# Reshaping a helical minibinder against a Carnobacterium helix-turn-helix protein

The target is a helix-turn-helix family protein from Carnobacterium, or possibly one domain of it, and the binder is an 80-residue miniprotein.

Target sequence: MNYLGIKIKNKRLLKNLTQAELAYEICTQATISNLESNGNVPTLNILLAIAKRLSIEISELSEIINISDYIKKEEKWNTQVLNRLRMLCSKLKYQEAYDLLLNELKFDELKDRFEFRQYYYYKGITSLLAKDNFADAHFNFNLALSTGEQRELDLFDVLSTNGIAMTYFLDSETDKARTYFDKALLQLNQLMDYLNLNQESLEIIKIYYNTAKFHSSVKEYQKAIELCNFGIALQKQQNMNFELDKLYYEKGFNLYKLGRKKEAEEYYYYAAALAKMDNHDLILDIIKIDMQEFNLTGYTYWE

Starting binder: MEKKSEKEKNEEIEKLMKNIAEKFLFFMRHLADRNPDMSAEQLRRRFRQLLWLFGVRSKASKYLSDAFNEFIFRYEEKKK

Co-folded model of the target and the binder:
């Protein structure tokens, strides 16, 4: 039953207004038609302007809709979009994340410095990993770091510093990349005791994993293993398995490069089992290729 | 001792290599189709980023790079 739409239509007709006349300088005529016919409620500002023109008191409106719940729903939109961005990025779906950010995030409704930092971080990481745009990545990561008057670090400061490191590394600026990877780790260490690990472990794992891959790429295999260990320990502490197959794979590879083949075999087993259980077919294929090339017997043991 | 012959092991690896190459080239084809103004150099940078992102190294990296070089050659032919 469309009680709001019926009330709007009845009040409009009592004032001898067309839908276009009611909409004038407030919204489109289609907005009025959708409200009256389907009950599609517009934004609160538009609804209040329509009610004012129709001489509908706020108290009358409150009898039909819960204005407090309506306000809370609008305040949650950007939170929902940011959560969806987080999940798309966790699945490496960076083009979809880029499109979501541009099409659905309501920039004018960002409420505080933390939301602006999230916005700039996600714009930076999608510019880097969806659009291969180093200039835009640097620009947005630096905006995230400079946004607001806060002097205290938050997790998105660390993520943005790590993002700058990734941008330099992917742009073949290895020395600059190292500087920013080191800085992000120091920032993370300073922040660790204040983080809610139940809700923020995904981001922390990403920092450790990306940094481990960097050190592996510059042949610092022991450092890469240490970073993998931090990520693995966090997952065990939180009873989670997010990115665990990738962490075990990375550890196994670096153990192999250090000549610790028996240990490498063990972690390749773990990585393969987890990748198979989680249906991560691409990583499983990569693991199998490595195991055969390196003559690791772990794969044959599990078959 | 496992029963797999050297021929069977080589065939298995070849199938795995073809499977990952198909997936990576699908991503690269999709990227090129959505961004027709991208240069071959930009596509090559994106390809290297994908290898790093997915942790592709060693023999798999060599195989994929060879397959990508063929893709890039055809891409440059179409741009003529």
């Amino acid at each position: 039953m469309n009680y709001l739409g019926i009330k709007i239509k009845n009040k409009r007709l009592l004032k001898n207004l067309t839908q276009a006349e009611l909409a004038y300088e407030i919204c489109t005529q289609a907005t009025i038609s959708n409200l009256e016919s389907n009950g599609n409620v517009p934004t609160l500002n538009i609804l209040l302007a329509i009610a004012k023109r129709l001489s509908i008191e706020i108290s009358e409106l409150s009898e039909i809709i819960n204005i407090s719940d309506y306000i809370k729903k609008e305040e949650k939109w950007n939170t929902q979009v940011l959560n969806r961005l987080r999940m798309l990025c966790s699945k490496l779906k960076y083009q979809e994340a880029y499109d979501l950010l541009l099409n659905e995030l309501k920039f004018d409704e960002l409420k505080d410095r933390f939301e602006f930092r999230q916005y700039y971080y996600y714009k930076g990481i999608t510019s880097l990993l969806a659009k291969d745009n180093f200039a835009d990545a640097h620009f947005n990561f630096n905006l995230a770091l400079s946004t607001g008057e806060q002097r205290e670090l938050d997790l998105f400061d660390v993520l943005s510093t790590n993002g700058i490191a990734m941008t330099y590394f992917l742009d073949s600026e290895t020395d600059k990349a190292r500087t920013y990877f080191d800085k992000a780790l120091l920032q993370l260490n300073q922040l660790m005791d204040y983080l809610n690990l139940n809700q923020e472990s995904l981001e922390i794992i990403k920092i450790y994993y990306n940094t481990a891959k960097f050190h592996s790429s510059v042949k610092e295999y022991q450092k890469a293993i240490e970073l993998c260990n931090f990520g693995i320990a966090l997952q065990k502490q939180q009873n989670m398995n997010f990115e665990l197959d990738k962490l075990y794979y990375e550890k196994g590879f670096n153990l192999y490069k250090l000549g610790r083949k028996k240990e490498a075999e063990e972690y390749y087993y773990y990585a393969a089992a987890l990748a198979k259980m989680d249906n991560h077919d691409l990583i499983l294929d990569i693991i199998k290729i490595d195991m055969q090339e390196f003559n690791l017997t772990g794969y044959t043991y599990w078959e | 001792m496992e029963k797999k012959s050297e021929k069977e092991k080589n065939e298995e690896i070849e199938k795995l290599m073809k499977n990952i190459a198909e997936k990576f080239l699908f991503f690269m084809r999709h990227l090129a189709d959505r961004n027709p103004d991208m240069s071959a150099e930009q596509l090559r940078r994106r390809f290297r980023q994908l290898l790093w992102l997915f942790g592709v190294r060693s023999k798999a990296s060599k195989y994929l790079s060879d397959a990508f070089n063929e893709f890039i050659f055809r891409y440059e032919e179409k741009k003529k």

The site is mostly helical. The binder's first helix lies along target Leu282, Asp285 and Ile289 and reaches Asp99. Its second helix meets Phe134, Leu170 and Lys213, and the following loop passes Glu250 and Phe253. Nothing here is measured in the lab: structures and outcomes alike are computed. Each mutant is built on the best design so far, the incumbent, and compared with it. Substitutions are always in the binder.

## 1. Lys15Arg/Leu31Lys

Lys15 and Leu31 both sit in helix 1, and neither has a steady contact with the target. Where Lys15Arg/Leu31Lys is made, predicted affinity climbs, and this mutant becomes the incumbent. Arg15 still has no stable partner, but Lys31 donates a hydrogen bond to the backbone of target Ala130, which leucine's side chain cannot do. Binder Met1 also settles against target Tyr301. The new bond is a plausible cause, though neither substitution is tested alone.

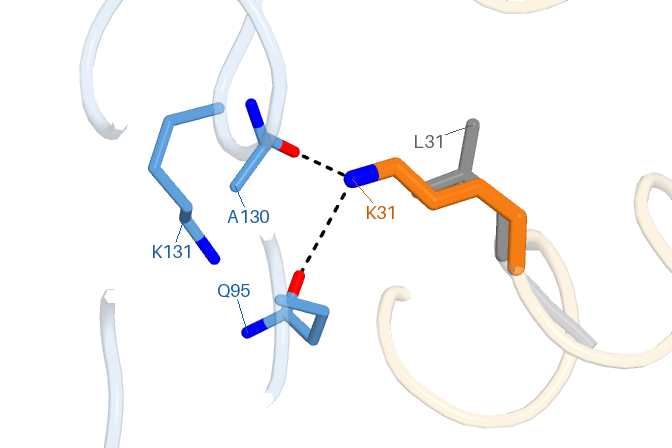
Leu31Lys near target Gln95, Ala130 and Lys131, with the old side chain gray, the new one orange and target residues blue. These views use one predicted model apiece and draw its polar contacts as dashes; the text goes by what most predictions agree on, which may be fewer bonds.

## 2. Glu12Asn/Ser58Gly

Glu12, in helix 1, lies close to the like charge of target Glu303, while loop residue Ser58 rests on target Phe294. Against the incumbent, Glu12Asn/Ser58Gly is predicted to be weaker, and it is dropped. Asn12 turns the repulsion into a hydrogen bond, but Gly58 only grazes target Glu293, and Met1 leaves Tyr301. Lost packing and a floppier loop may outweigh the new bond.

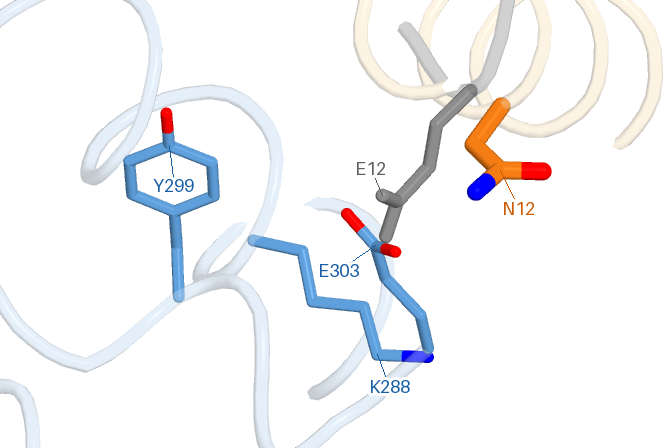
Glu12Asn with target Lys288, Tyr299 and Glu303.

## 3. Lys9Arg

Lys9, early in helix 1, just brushes target Gln292. In silico, Lys9Arg should leave affinity about the same, so the incumbent stays. Arginine lies more fully against Gln292, but this contact apparently adds little.

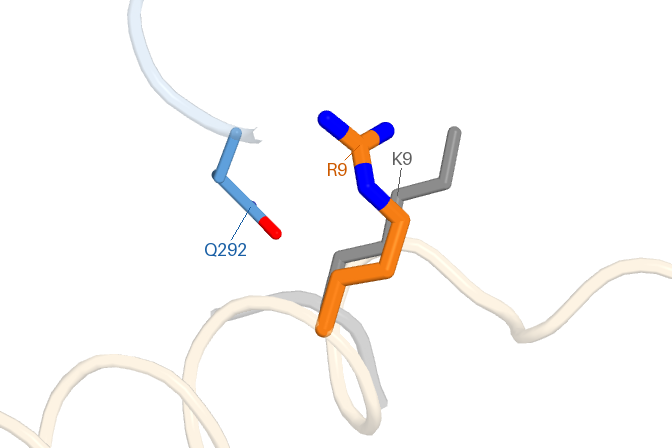
Lys9Arg beside target Gln292.

## 4. Met17Ile/Arg57Met

Met17, in helix 1, contacts target Ile289. Arg57, in the loop after helix 2, pairs with target Glu250 and lies against Phe253. With Met17Ile/Arg57Met included, the binder is expected to fall far short of the incumbent, and the pair is discarded.

Ile17 keeps the Ile289 contact, whereas the uncharged Met57 moves to target Phe169. Binder Lys59 takes over Glu250, but the Arg34 salt bridge to target Asp99 and the Gly55 backbone bond to target Tyr249 both go. Losing the arginine probably unseats the loop, although Ile17 may share the blame.

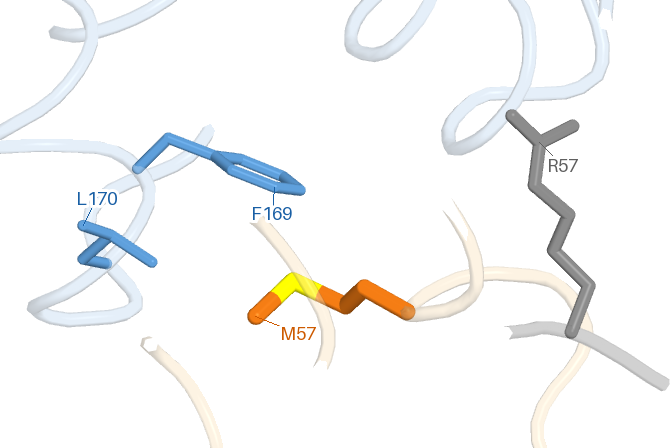
Arg57Met with target Phe169 and Leu170, the old binder laid onto the new pose.

## 5. Ile20Arg/Phe54Trp

Ile20, in helix 1, sits against target Leu282, Asp285 and Ile289, and Phe54, at the end of helix 2, against target Leu92 and Leu282. With Ile20Arg/Phe54Trp, predicted affinity falls sharply, and the incumbent stands. The binder cannot be placed reliably, so there are no new contacts to read. A charge and a larger ring arriving on the same greasy patch could each be disruptive.

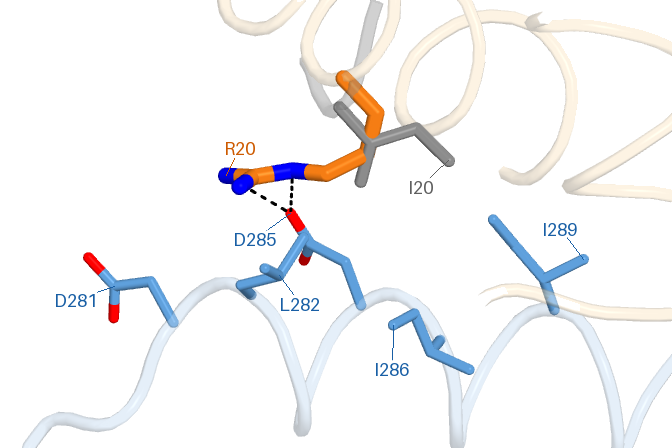
Ile20Arg with target Asp281, Leu282, Asp285, Ile286 and Ile289.

## 6. Ala60Met

Ala60, near the start of helix 3, touches target Ile289. Ala60Met and the incumbent come out roughly equivalent in predicted binding, so alanine stays. Methionine meets the same Ile289. Binder Asn10 and Ile13 gain contacts with target Gln292 and Ile289, while Arg34 and Met1 lose theirs. There seems to be room for bulk here, but no net reward.

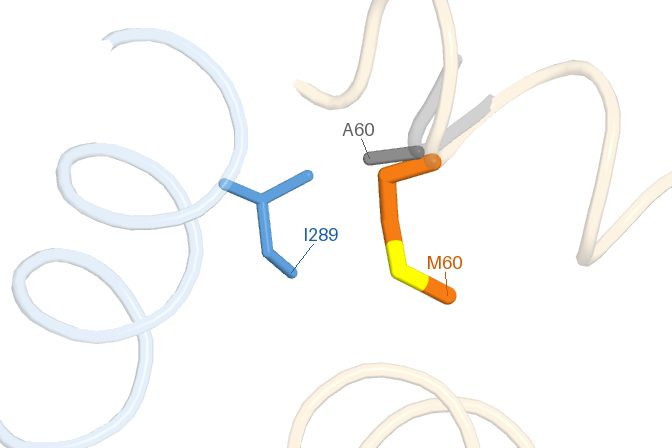
Ala60Met beside target Ile289.

## 7. Phe54Tyr

Phe54 rests on target Leu92 and Leu282. In silico, Phe54Tyr should raise affinity, and it joins the incumbent. The ring keeps Leu282 and trades Leu92 for target Ile283, while Met1 leaves Tyr301. No hydrogen bond appears for the hydroxyl, so the gain from this lone substitution may come from a better-seated ring.

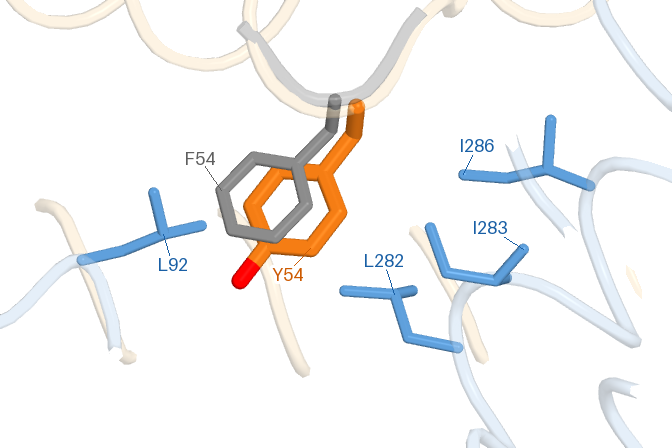
Phe54Tyr among target Leu92, Leu282, Ile283 and Ile286.

## 8. Leu16Thr/Lys59Met

Leu16, in helix 1, spans target Asp285, Lys288 and Ile289. Lys59, opening helix 3, lies against target Glu293 and bonds to it through the backbone. Carrying Leu16Thr/Lys59Met, the binder is predicted to underperform the incumbent, and both are set aside.

The shorter Thr16 no longer reaches Lys288, and Met59 keeps its packing but loses the hydrogen bond. Binder Phe27 also comes off target Leu282. Either the branched threonine, which suits helices poorly, or the loss of positive charge beside Glu293 could be responsible.

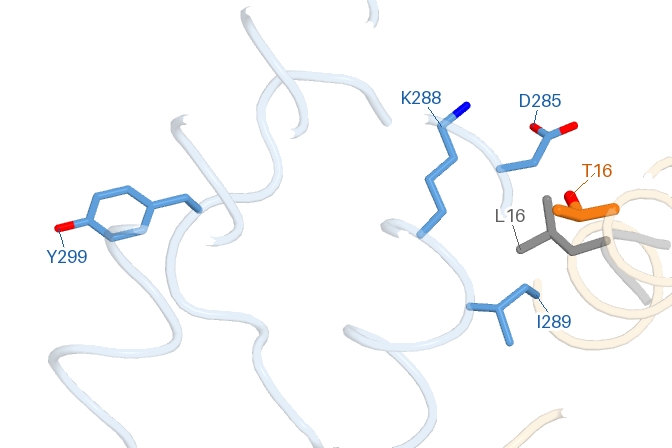
Leu16Thr with target Asp285, Lys288, Ile289 and Tyr299.

## 9. Arg34Met/Tyr54Ser

Arg34, at the end of helix 1, leans on target Gln95 and forms a salt bridge with Asp99. Tyr54 covers target Leu282 and Ile283. Where Arg34Met/Tyr54Ser is made, modelled affinity slips, so the incumbent is kept. Met34 finds no lasting contact, Ser54 scarcely reaches Leu282 and Ile286, and binder Lys23 and Phe27 leave Leu282. An ion pair and a ring vanish together, and both may contribute.

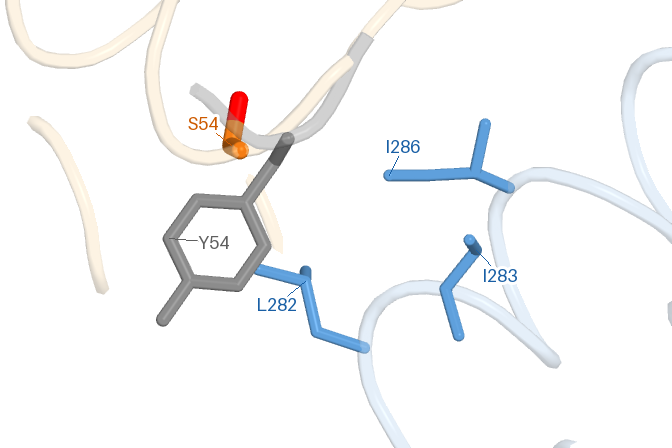
Tyr54Ser with target Leu282, Ile283 and Ile286.

## 10. Leu16Ile/Met38Gln

Leu16 contacts target Asp285, Lys288 and Ile289, while Met38, in the loop before helix 2, only skims target Asp132. Relative to the incumbent, Leu16Ile/Met38Gln is computed to be weaker and is not kept. Ile16 retains leucine's partners and Gln38 has no steady one, so the local contacts explain little. Ile20 loses target Ile289, and Lys23 and Phe27 lose Leu282, hinting that helix 1 sits differently.

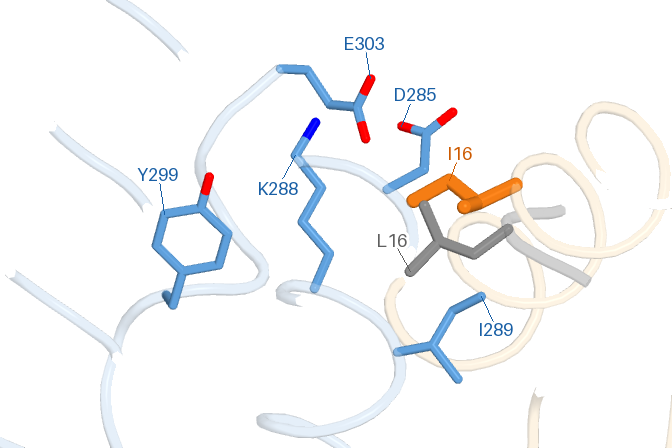
Leu16Ile with target Asp285, Lys288, Ile289, Tyr299 and Glu303.

## 11. Tyr54Met/Lys59Arg

Tyr54 lies on target Leu282 and Ile283, and Lys59 engages target Glu293. In silico, Tyr54Met/Lys59Arg should lower affinity greatly, leaving the incumbent in place. Arg59 reproduces the lysine's contacts, but Met54 makes only glancing contact with Leu282. Lys23 and Phe27 leave that leucine too, and the Arg34 salt bridge breaks. The missing ring is the likelier cause, though the contacts do not explain why this pair fares worse than the one containing Ser54.

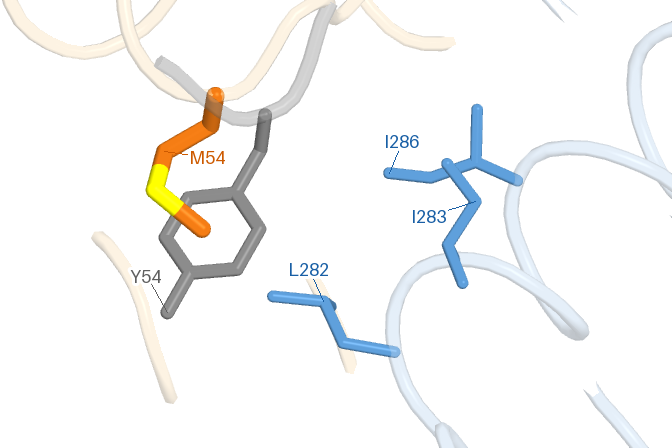
Tyr54Met with target Leu282, Ile283 and Ile286.

## 12. Glu12Ser/Arg34Glu

Glu12 now rests on target Tyr299, still near Glu303, and Arg34 contacts target Gln95 and Asp99. With Glu12Ser/Arg34Glu present, the binder is expected to trail the incumbent badly, and the mutant is rejected. Ser12 only brushes Gln292 and Glu303, and Glu34 holds nothing steadily. Putting an acid where arginine paired with Asp99 is probably costly, but the lost Tyr299 packing may matter as well.

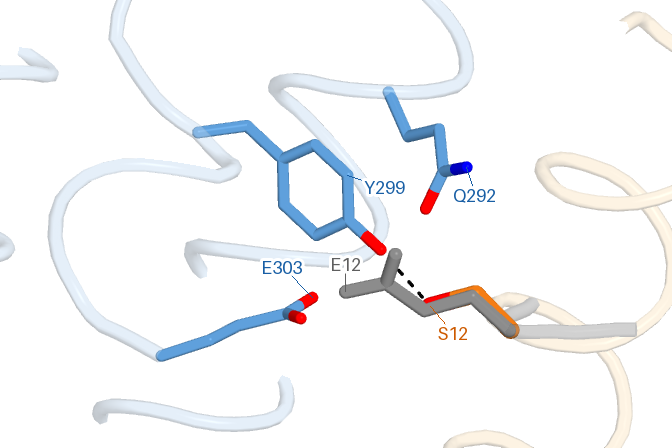
Glu12Ser with target Gln292, Tyr299 and Glu303.

## 13. Arg45Lys

Arg45, in helix 2, lies against target Phe134 and hydrogen-bonds to the backbone of Asp132. With Arg45Lys alone, predicted affinity drops steeply, so arginine stays. Lysine keeps Phe134 and even gains a salt bridge to target Asp171, but the backbone bond goes, as does Phe27's contact with Leu282. Positive charge is evidently not enough; the reach and flat shape of the guanidinium group probably matter.

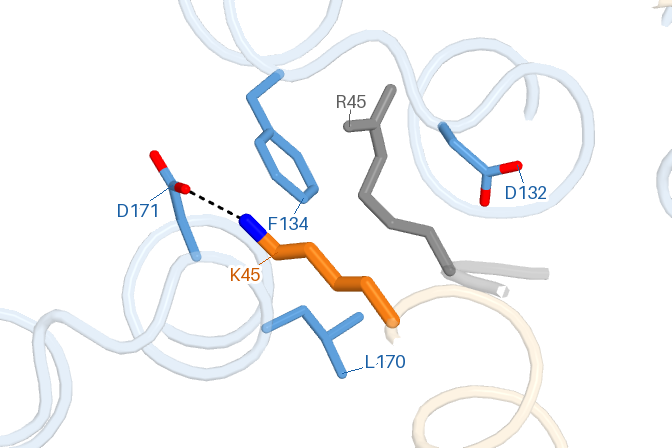
Arg45Lys with target Asp132, Phe134, Leu170 and Asp171.

## 14. Met17Ser

Met17 packs against target Ile289. Compared with the incumbent, Met17Ser is predicted to be much weaker, and it is discarded. Serine hardly reaches Ile289, and Lys23 and Phe27 lose Leu282, despite a new bond from Lys9 to target Asn295. A small polar residue likely leaves a gap in the hydrophobic face of helix 1.

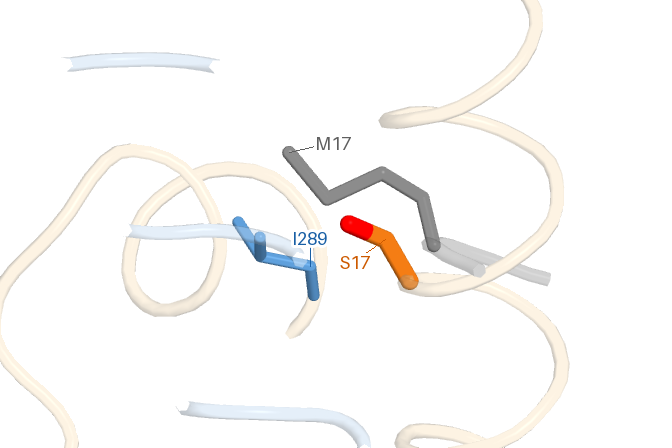
Met17Ser beside target Ile289.

## 15. Leu16Arg/Arg57Leu

Leu16 lies across target Asp285, Lys288 and Ile289, and Arg57 holds target Glu250 and Phe253. In silico, Leu16Arg/Arg57Leu should cut affinity heavily, so the incumbent remains.

Arg16 gains a salt bridge to target Glu303 but sits near the like-charged Lys288. Leu57 moves to Phe169, as Met57 did, and the Gly55 bond to Tyr249 and Arg34 bridge to Asp99 again disappear. That repetition suggests Arg57 positions the binder, although it is never replaced alone.

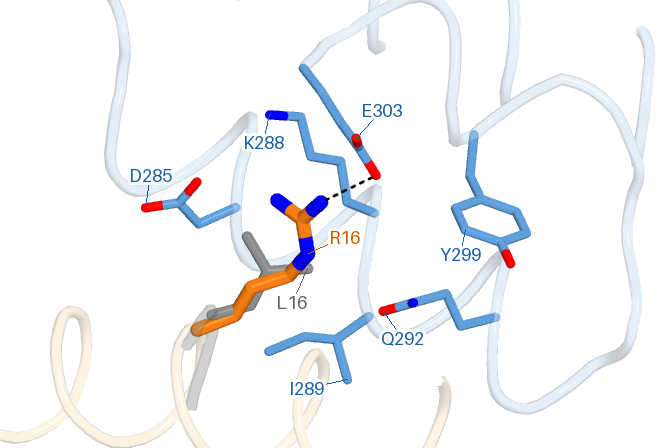
Leu16Arg with target Asp285, Lys288, Ile289, Gln292, Tyr299 and Glu303.

## 16. Lys9Arg/Arg46Gly

Lys9 grazes target Gln292. Arg46, in helix 2, bonds to the backbone of target Leu129 and lies against Asp132. With Lys9Arg/Arg46Gly included, the binder is predicted to outbind the incumbent, and this mutant takes its place.

Arg9 only skims Gln292 and Asn295, and Gly46 just brushes Asp132. Elsewhere, binder Asn35 gains a hydrogen bond to target Lys131, and Leu53 settles onto Leu129. Removing a bulky side chain may let helix 2 seat better. Lys9Arg alone made little difference, which points toward Gly46, but that comparison used an earlier incumbent.

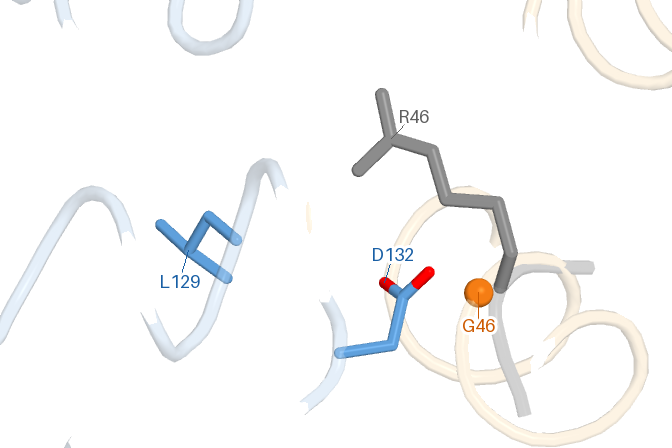
Arg46Gly with target Leu129 and Asp132.

## 17. Lys4Leu

Lys4, in the N-terminal loop, paired with target Glu303 in the starting design but now has no steady partner. Where Lys4Leu is made, predicted affinity is essentially preserved, and the incumbent is retained. Leucine finds no partner either, suggesting that this position contributes little.

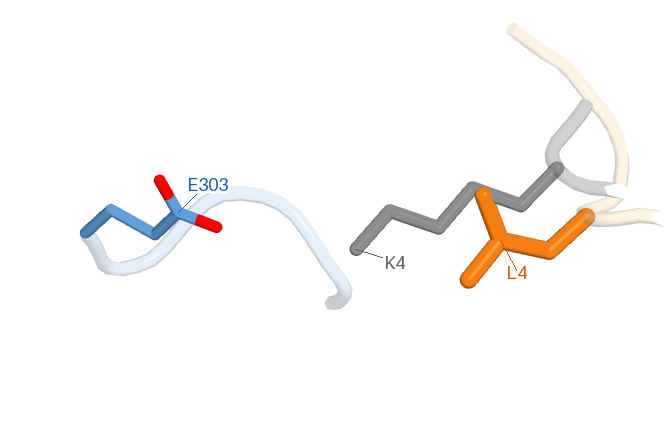
Lys4Leu with target Glu303.

## The final design

The best design is mutant 16, carrying Lys9Arg/Lys15Arg/Leu31Lys/Arg46Gly/Phe54Tyr. It is predicted to bind far better than the starting design, with a confidently modelled interface.

Final binder: MEKKSEKERNEEIERLMKNIAEKFLFFMRHKADRNPDMSAEQLRRGFRQLLWLYGVRSKASKYLSDAFNEFIFRYEEKKK

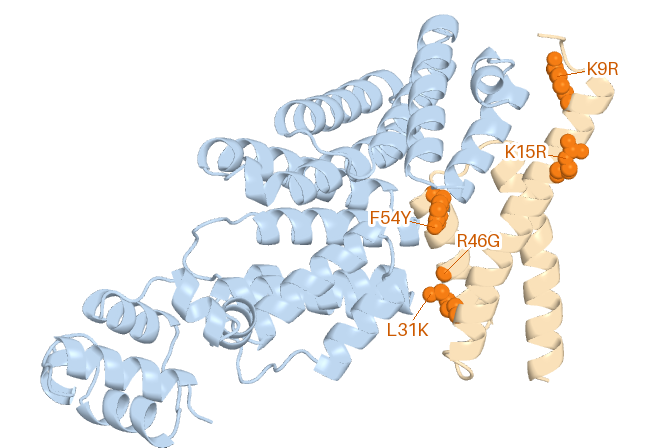
The whole final complex, with the target pale blue, the binder pale orange and side chains that differ from the start as orange spheres.

## What this target wants

The predictions favor hydrophobic cover over target Leu282, Ile283 and Ile289. That means an aromatic ring at binder position 54, with tyrosine the best tried, and a sizeable nonpolar side chain such as methionine at 17. Leu16, Ile20, Phe24 and Phe27 complete this face. Trp52, never varied, lies against target Met166, Phe169, Leu170 and Lys213.

Around that core, the models favor arginine at 45 against target Phe134, at 57 by Glu250 and Phe253, and at 34 opposite Asp99. Lys31 also fits, engaging target Ala130 and Asp132 in the final model. Of these, only Arg45 is tested alone. Position 46 may do best with little bulk, while 4, 9 and 60 tolerate the substitutions tried.

The predictions disfavor serine at 17 and lysine at 45 and, from paired substitutions, losing the ring at 54, removing the positive charge at 34 or 57, replacing Leu16, or combining arginine at 20 with tryptophan at 54. A new hydrogen bond or salt bridge does not ensure better predicted binding, and mutants that pull Phe27 off target Leu282 consistently fare worse.